User: What surface does this minibinder cover on its target, the release factor glutamine methyltransferase from Actinomycetes?

Target: MTEHIEFGPAPGSLDIAFDDRVLRPREWTAAQSAWAADLMATTPGGTVLELCAGAGHIGLLAVAANGRRLVCVDASPVACDYARVNAVANGLAERVEVRESRLEEALADDERFPVVIADPPWVPREQTTRYPQDPLTAIDGGDDGLDVARACLEVIDRHLAPGGSAVLQVGTRAQTDLLREEPCVAEGRLAMVEVRQHVRGVLARIDRA

Starting binder: DEHKEEVEFLEYSIEKAEEYLGPENEEKVKKLVEKIFDEAYKLRMEKGLTYEELYKKLPELIEELANQ

Here is the predicted structure of the unmutated complex.
Amino acid sequence: MTEHIEFGPAPGSLDIAFDDRVLRPREWTAAQSAWAADLMATTPGGTVLELCAGAGHIGLLAVAANGRRLVCVDASPVACDYARVNAVANGLAERVEVRESRLEEALADDERFPVVIADPPWVPREQTTRYPQDPLTAIDGGDDGLDVARACLEVIDRHLAPGGSAVLQVGTRAQTDLLREEPCVAEGRLAMVEVRQHVRGVLARIDRA
Amino acid sequence: DEHKEEVEFLEYSIEKAEEYLGPENEEKVKKLVEKIFDEAYKLRMEKGLTYEELYKKLPELIEELANQ
């Protein structure tokens, strides 16, 4: 059964369609869209990348008012169909490309993006039963919740443009502390420069160092 | 497992903030909870508090942070 929500603050909110086969859009994640949009004011021009796009709501809202182009990546055919439907429904289709692909295969080696948005599954596998309303594949991040987040960091390390910034969502500050130990961050190729706590999750800003 | 302990403490803190302010005060509850999360993180990382100690300190934190 297709559901709809109004995503983001009025005016300028989007009508987002989804169903129970994709991650339910969560109202608080409009904060991730807003932060990404703010970063677009200080980063170089260029196409925005969204990893693990789901229904596309976070990326669509992030580019709705500023005219940037958007590439959405998701491995789920259903999620990609919703991202395309939502781009059309909100008048954004000409600026949005949806790629049905695994993270590791979605981008050509020479593609670079000044802004990257990522909302990977971050729930530790043994804790996924706390969220029965969400499909398992949309929330299960492996033993520590970070399998897909680490894959997102690898994509960011390879494809974040000079002067670019990424906004990565995880569940807790404990998880951001673990991500600081990843080689791309620990060795200084990327810098996790700010972490923002929200009631239902954590957003980390990651810059090209 | 620090992620699980953090999630459980955050959920408990939401419940207690709602009891203190009234759940109908959604924006005030949200802001109070965000302050609690930031302060609890500082107390764990800078002062070495355990989650058991944070649970005991929570009523005091709520009172202090709600009245800033």
């Amino acid at each position: 059964m297709t559901e709809h929500i109004e995503f983001g603050p009025a005016p300028g909110s989007l009508d987002i369609a989804f169903d129970d086969r994709v991650l339910r859009p969560r109202e608080w994640t409009a904060a991730q869209s807003a932060w990404a949009a703010d970063l677009m004011a200080t980063t170089p021009g260029g196409t925005v990348l969204e990893l693990c796009a789901g229904a596309g709501h976070i990326g669509l809202l992030a580019v709705a008012a500023n005219g940037r182009r958007l590439v959405c990546v998701d491995a789920s055919p259903v999620a990609c169909d919703y991202a395309r439907v939502n781009a059309v429904a909100n008048g954004l289709a000409e600026r949005v490309e949806v790629r049905e692909s695994r993270l590791e295969e979605a981008l050509a080696d020479d593609e670079r993006f000044p802004v990257v948005i990522a909302d990977p599954p971050w729930v530790p596998r043994e804790q996924t039963t706390r969220y029965p309303q969400d499909p398992l594949t949309a929330i299960d991040g492996g033993d520590d919740g970070l399998d897909v987040a680490r894959a997102c960091l690898e994509v960011i390390d390879r494809h974040l443009a000079p002067g670019g910034s990424a906004v990565l969502q995880v569940g807790t500050r404990a998880q951001t502390d673990l991500l600081r130990e990843e080689p791309c961050v620990a060795e200084g190729r990327l810098a996790m420069v700010e972490v923002r706590q929200h009631v239902r999750g954590v957003l980390a800003r990651i810059d090209r160092a | 497992d620090e992620h699980k302990e953090e999630v459980e403490f955050l959920e408990y803190s939401i419940e207690k903030a709602e009891e203190y302010l009234g759940p109908e005060n959604e924006e005030k509850v949200k802001k109070l909870v965000e302050k609690i999360f930031d302060e609890a993180y500082k107390l764990r990382m800078e002062k070495g508090l355990t989650y058991e100690e944070l649970y005991k300190k929570l009523p005091e934190l709520i009172e202090e942070l709600a009245n800033q």

Reply: Two binder helices cover a patch of loops, helices and strand. The target offers nonpolar surface at W122, P124 and V199, polar groups at Q127, T172, Q175 and Q197, and charges at R130, R173 and D177. Every structure described here, and every gain, loss or lack of change in binding, is computed rather than measured.

User: What does Y41L do in the binder's second helix?

Reply: Y41 rests against target R173. With leucine, the variant is a much poorer predicted binder than the start and has no reliable placement on the target. The flat ring probably covers the arginine in a way leucine cannot.

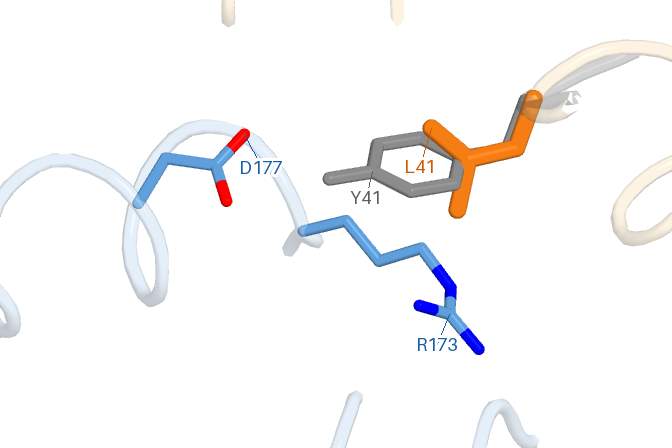
Y41L is overlaid on the earlier pose near target R173 and D177, with the old side chain gray, the new one orange and target residues blue. Only one of the repeated predictions is pictured each time, with dashes for its possible hydrogen bonds; the text follows the consensus of the predictions, so the two can differ.

User: And M45K, one turn along?

Reply: M45 has no consistent contact with the target. The variant is predicted to bind more tightly and becomes the best design so far. K45 forms a salt bridge with target D177, which likely explains the gain.

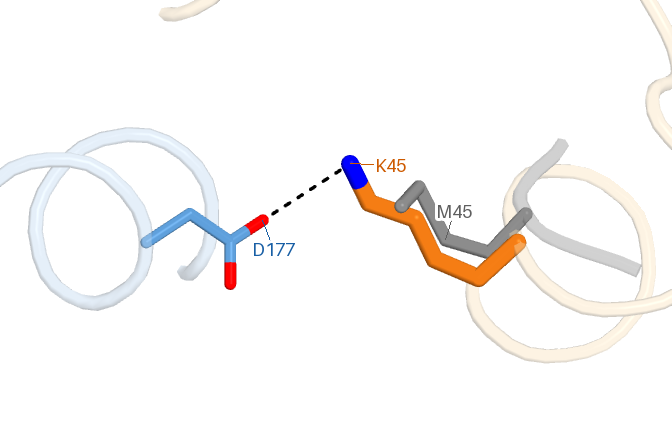
M45K is shown with target D177.

User: With K45 kept, what about H3K and F37Y together?

Reply: H3, in the first helix, nestles against target W122, P124, T172 and Q175 and hydrogen-bonds to T172. F37, in the second, meets target Q197. Predicted binding is far weaker, and no dependable complex emerges. Lysine may fit the histidine's niche badly, or the added hydroxyl may crowd the target strand, but the pair cannot separate these effects.

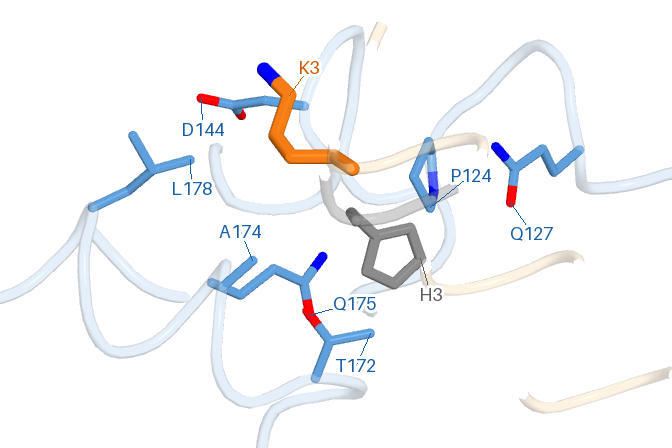
H3K is shown among target P124, T172 and Q175.

User: How does E11L fare?

Reply: E11, in the first helix, forms a salt bridge with target R130. This variant is a far poorer predicted binder than the best design so far. Its position on the target is uncertain, plausibly because leucine cannot supply the charge pairing.

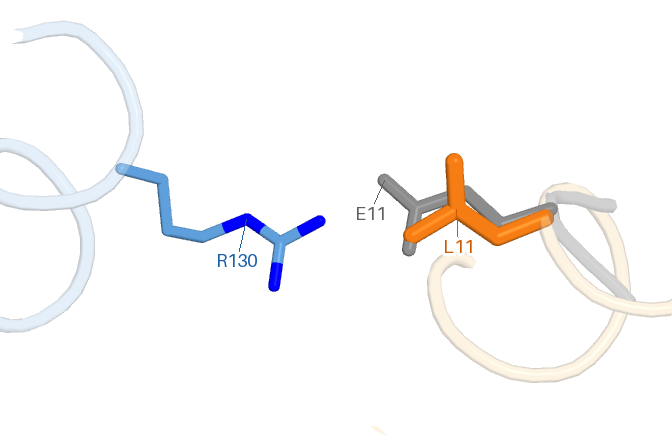
E11L is overlaid on the earlier pose beside target R130.

User: What about K4L with V33F?

Reply: K4, in the first helix, lies against target Q127, and V33, in the second, against target V199. The variant is predicted to bind much more weakly, with no clear docking arrangement. Phenylalanine may be too bulky beside V199, though losing the lysine could also matter.

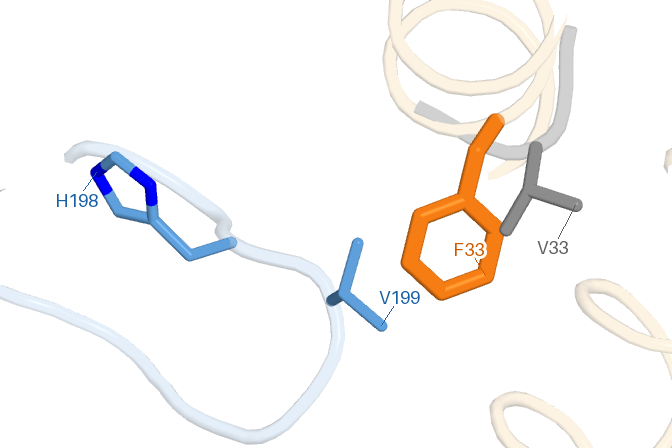
V33F is shown with target H198 and V199.

User: What happens with F37L?

Reply: F37 leans on Q197 in the target strand. The variant is a better predicted binder, so L37 joins K45 in the best design so far. Leucine keeps the Q197 contact, while binder E34 gains a hydrogen bond to the backbone of target V199 and binder E2 loses contact with target A174. A smaller nonpolar side chain may let the helix settle better against the strand.

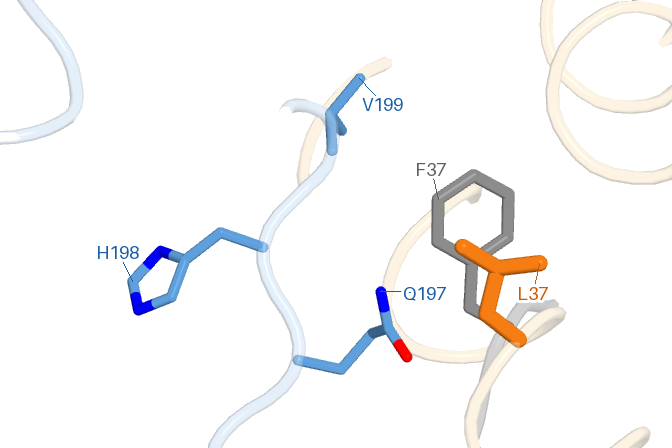
F37L is shown beside target Q197, H198 and V199.

User: And L37K at that same position?

Reply: L37 sits against target Q197. With lysine, the variant is predicted to bind far more weakly and cannot be placed with confidence. A charge is probably costly where the helix and strand come together.

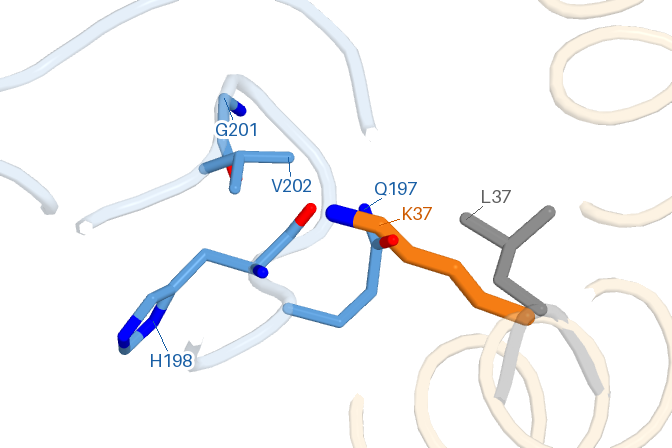
L37K is overlaid on the earlier pose near target Q197 and H198.

User: What does Y41D do?

Reply: In the best design so far, Y41 contacts target R173 and D177 and hydrogen-bonds to D177. Aspartate makes a much poorer predicted binder, without a trustworthy bound structure. It could in principle pair with arginine, but it removes the ring and may repel D177. Together with Y41L, this suggests that the tyrosine's shape and reach matter.

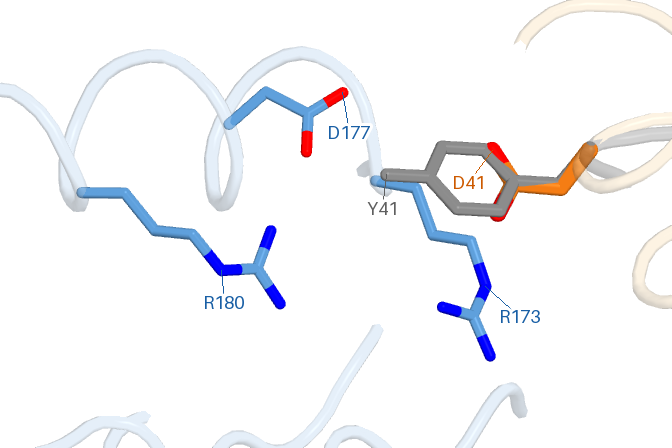
Y41D is overlaid on the earlier pose near target R173, D177 and R180.

User: How about D1N with K4R?

Reply: D1, at the binder's tip, has no stable target contact, while K4 touches target Q127. The variant is an equally good predicted binder, or nearly so, and neither mutation is kept. N1 and R4 both just graze Q127, so this edge seems to tolerate conservative changes.

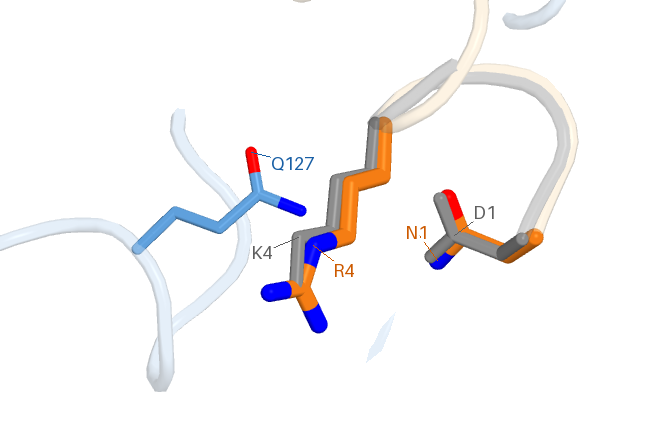
K4R and D1N are shown with target Q127.

User: What about I14W, in the first helix?

Reply: I14 rests on target V199. The variant is predicted to bind about as tightly as the best design so far, which keeps isoleucine. Tryptophan also rests on V199, so its bulk apparently fits without finding another partner.

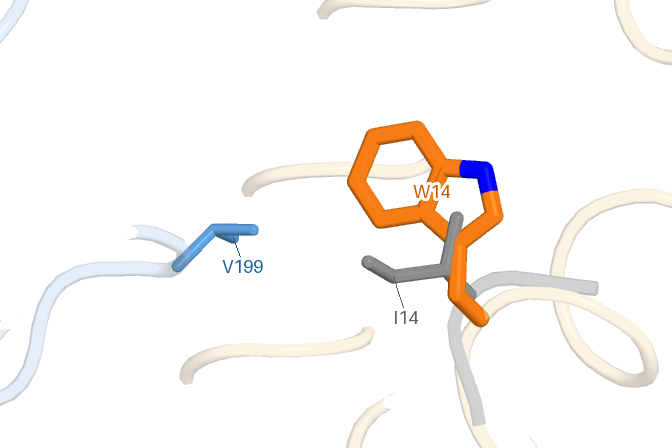
I14W is shown with target V199.

User: And E11K combined with E34N?

Reply: E11 pairs with target R130. E34, in the second helix, contacts target H198 and V199 and hydrogen-bonds to the V199 backbone. The variant is a far poorer predicted binder, and its binding mode is unresolved. Lysine would face a like charge at R130, an explanation consistent with E11L, but the shorter N34 may contribute.

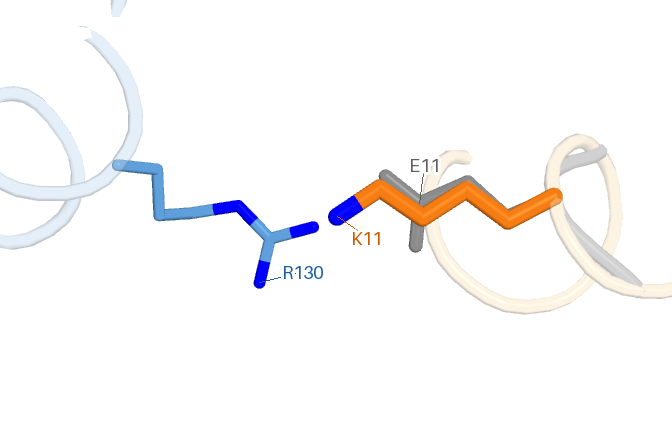
E11K is overlaid on the earlier pose beside target R130.

User: What does V7F do?

Reply: V7, in the first helix, only brushes target R130 and T172. The variant is predicted to bind much more weakly and finds no convincing fit. A light contact need not mean spare room, and the ring may push the helix away.

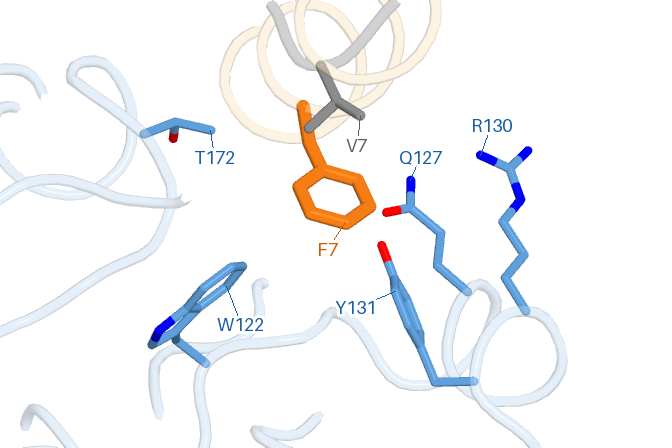
V7F is shown among target W122, R130, Y131 and T172.

User: How do H3N and L37Y fare together?

Reply: H3 occupies the niche around target W122 and T172, and L37 meets target Q197. This is a much poorer predicted binder, with no reliable contacts to inspect. Asparagine may underfill the niche, and tyrosine restores bulk where leucine is favored over phenylalanine. Either could be responsible.

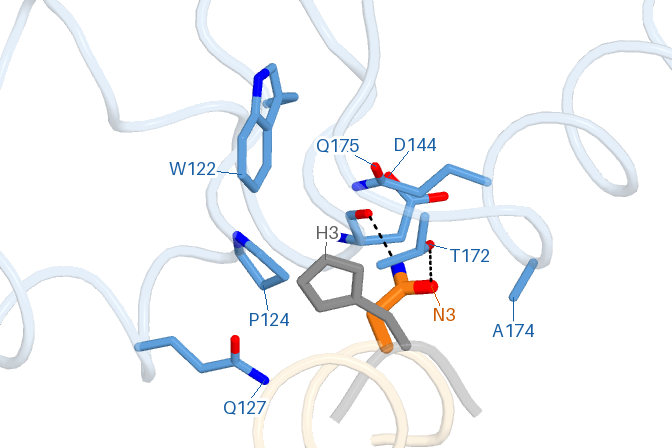
H3N is shown among target W122, P124, T172 and Q175.

User: And H3D alone?

Reply: H3 touches target W122, P124, T172 and Q175, with its hydrogen bond to T172. Predicted binding is far weaker, and the variant has no well-defined place on the target. This mutation isolates position 3, where a short, charged side chain probably cannot replace a ring that both packs and hydrogen-bonds.

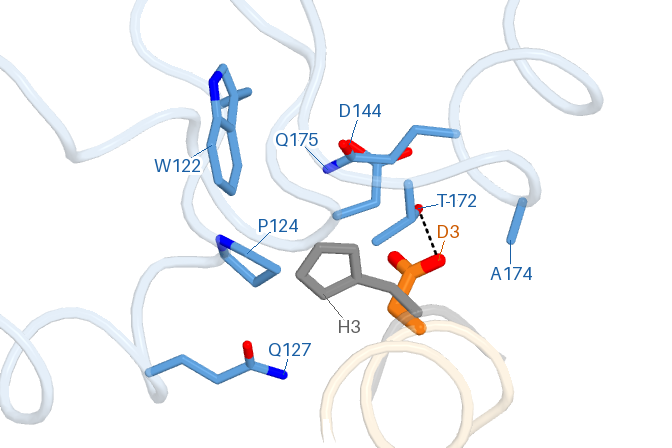
H3D is shown among target W122, P124, T172 and Q175.

User: What about L10T with I14L?

Reply: Both lie in the first helix, where L10 skims target V199 and I14 sits against it. The variant is predicted to bind more tightly, and both mutations are kept. T10 lightly touches V199, L14 grazes target V199 and R200, and binder E34 loses its packing and hydrogen bond with V199. These contacts do not explain the gain, and neither mutation can be credited alone.

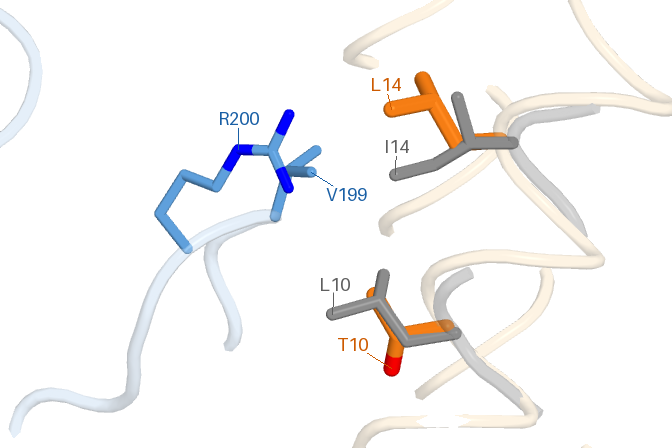
I14L and L10T are shown with target V199 and R200.

User: Which design comes out best overall?

Reply: The one carrying L10T, I14L, F37L and M45K. It is a far better predicted binder than the start, with a confidently modelled interface.

Its sequence is: DEHKEEVEFTEYSLEKAEEYLGPENEEKVKKLVEKILDEAYKLRKEKGLTYEELYKKLPELIEELANQ

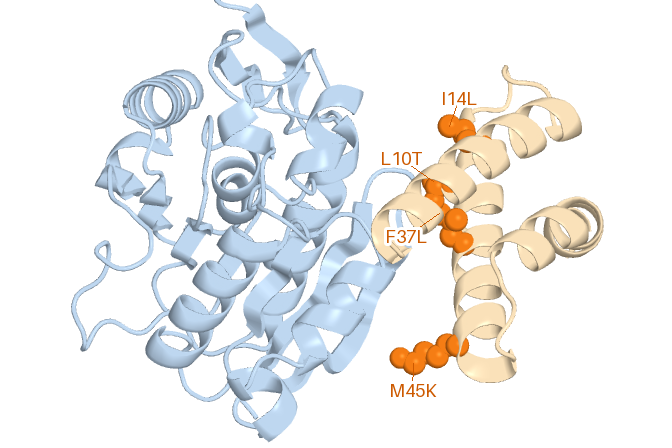
The final complex shows the target in pale blue and the binder in pale orange, with side chains that differ from the start as orange spheres.

User: So what does this target want from a binder?

Reply: The predictions favor complementary charges: binder E8 and E11 against target R130, D38 against target R173, and K45 against target D177. They also favor rings that pack and hydrogen-bond, with H3 in the niche by target T172 and Y41 across target R173 and D177. Binder E6 adds hydrogen bonds to the target backbone at R173 and A174.

Near target Q197 and V199, the favored binder has modest nonpolar side chains, V33 and L37. Position 14 tolerates more bulk, though leucine there together with T10 does best.

The predictions argue against removing the binder's negative charge at 11, trading the ring at 3 or 41 for a smaller side chain, or placing lysine at 37 or phenylalanine at 7. Phenylalanine at 33 and tyrosine at 37 are also suspect, although each appears only alongside another mutation.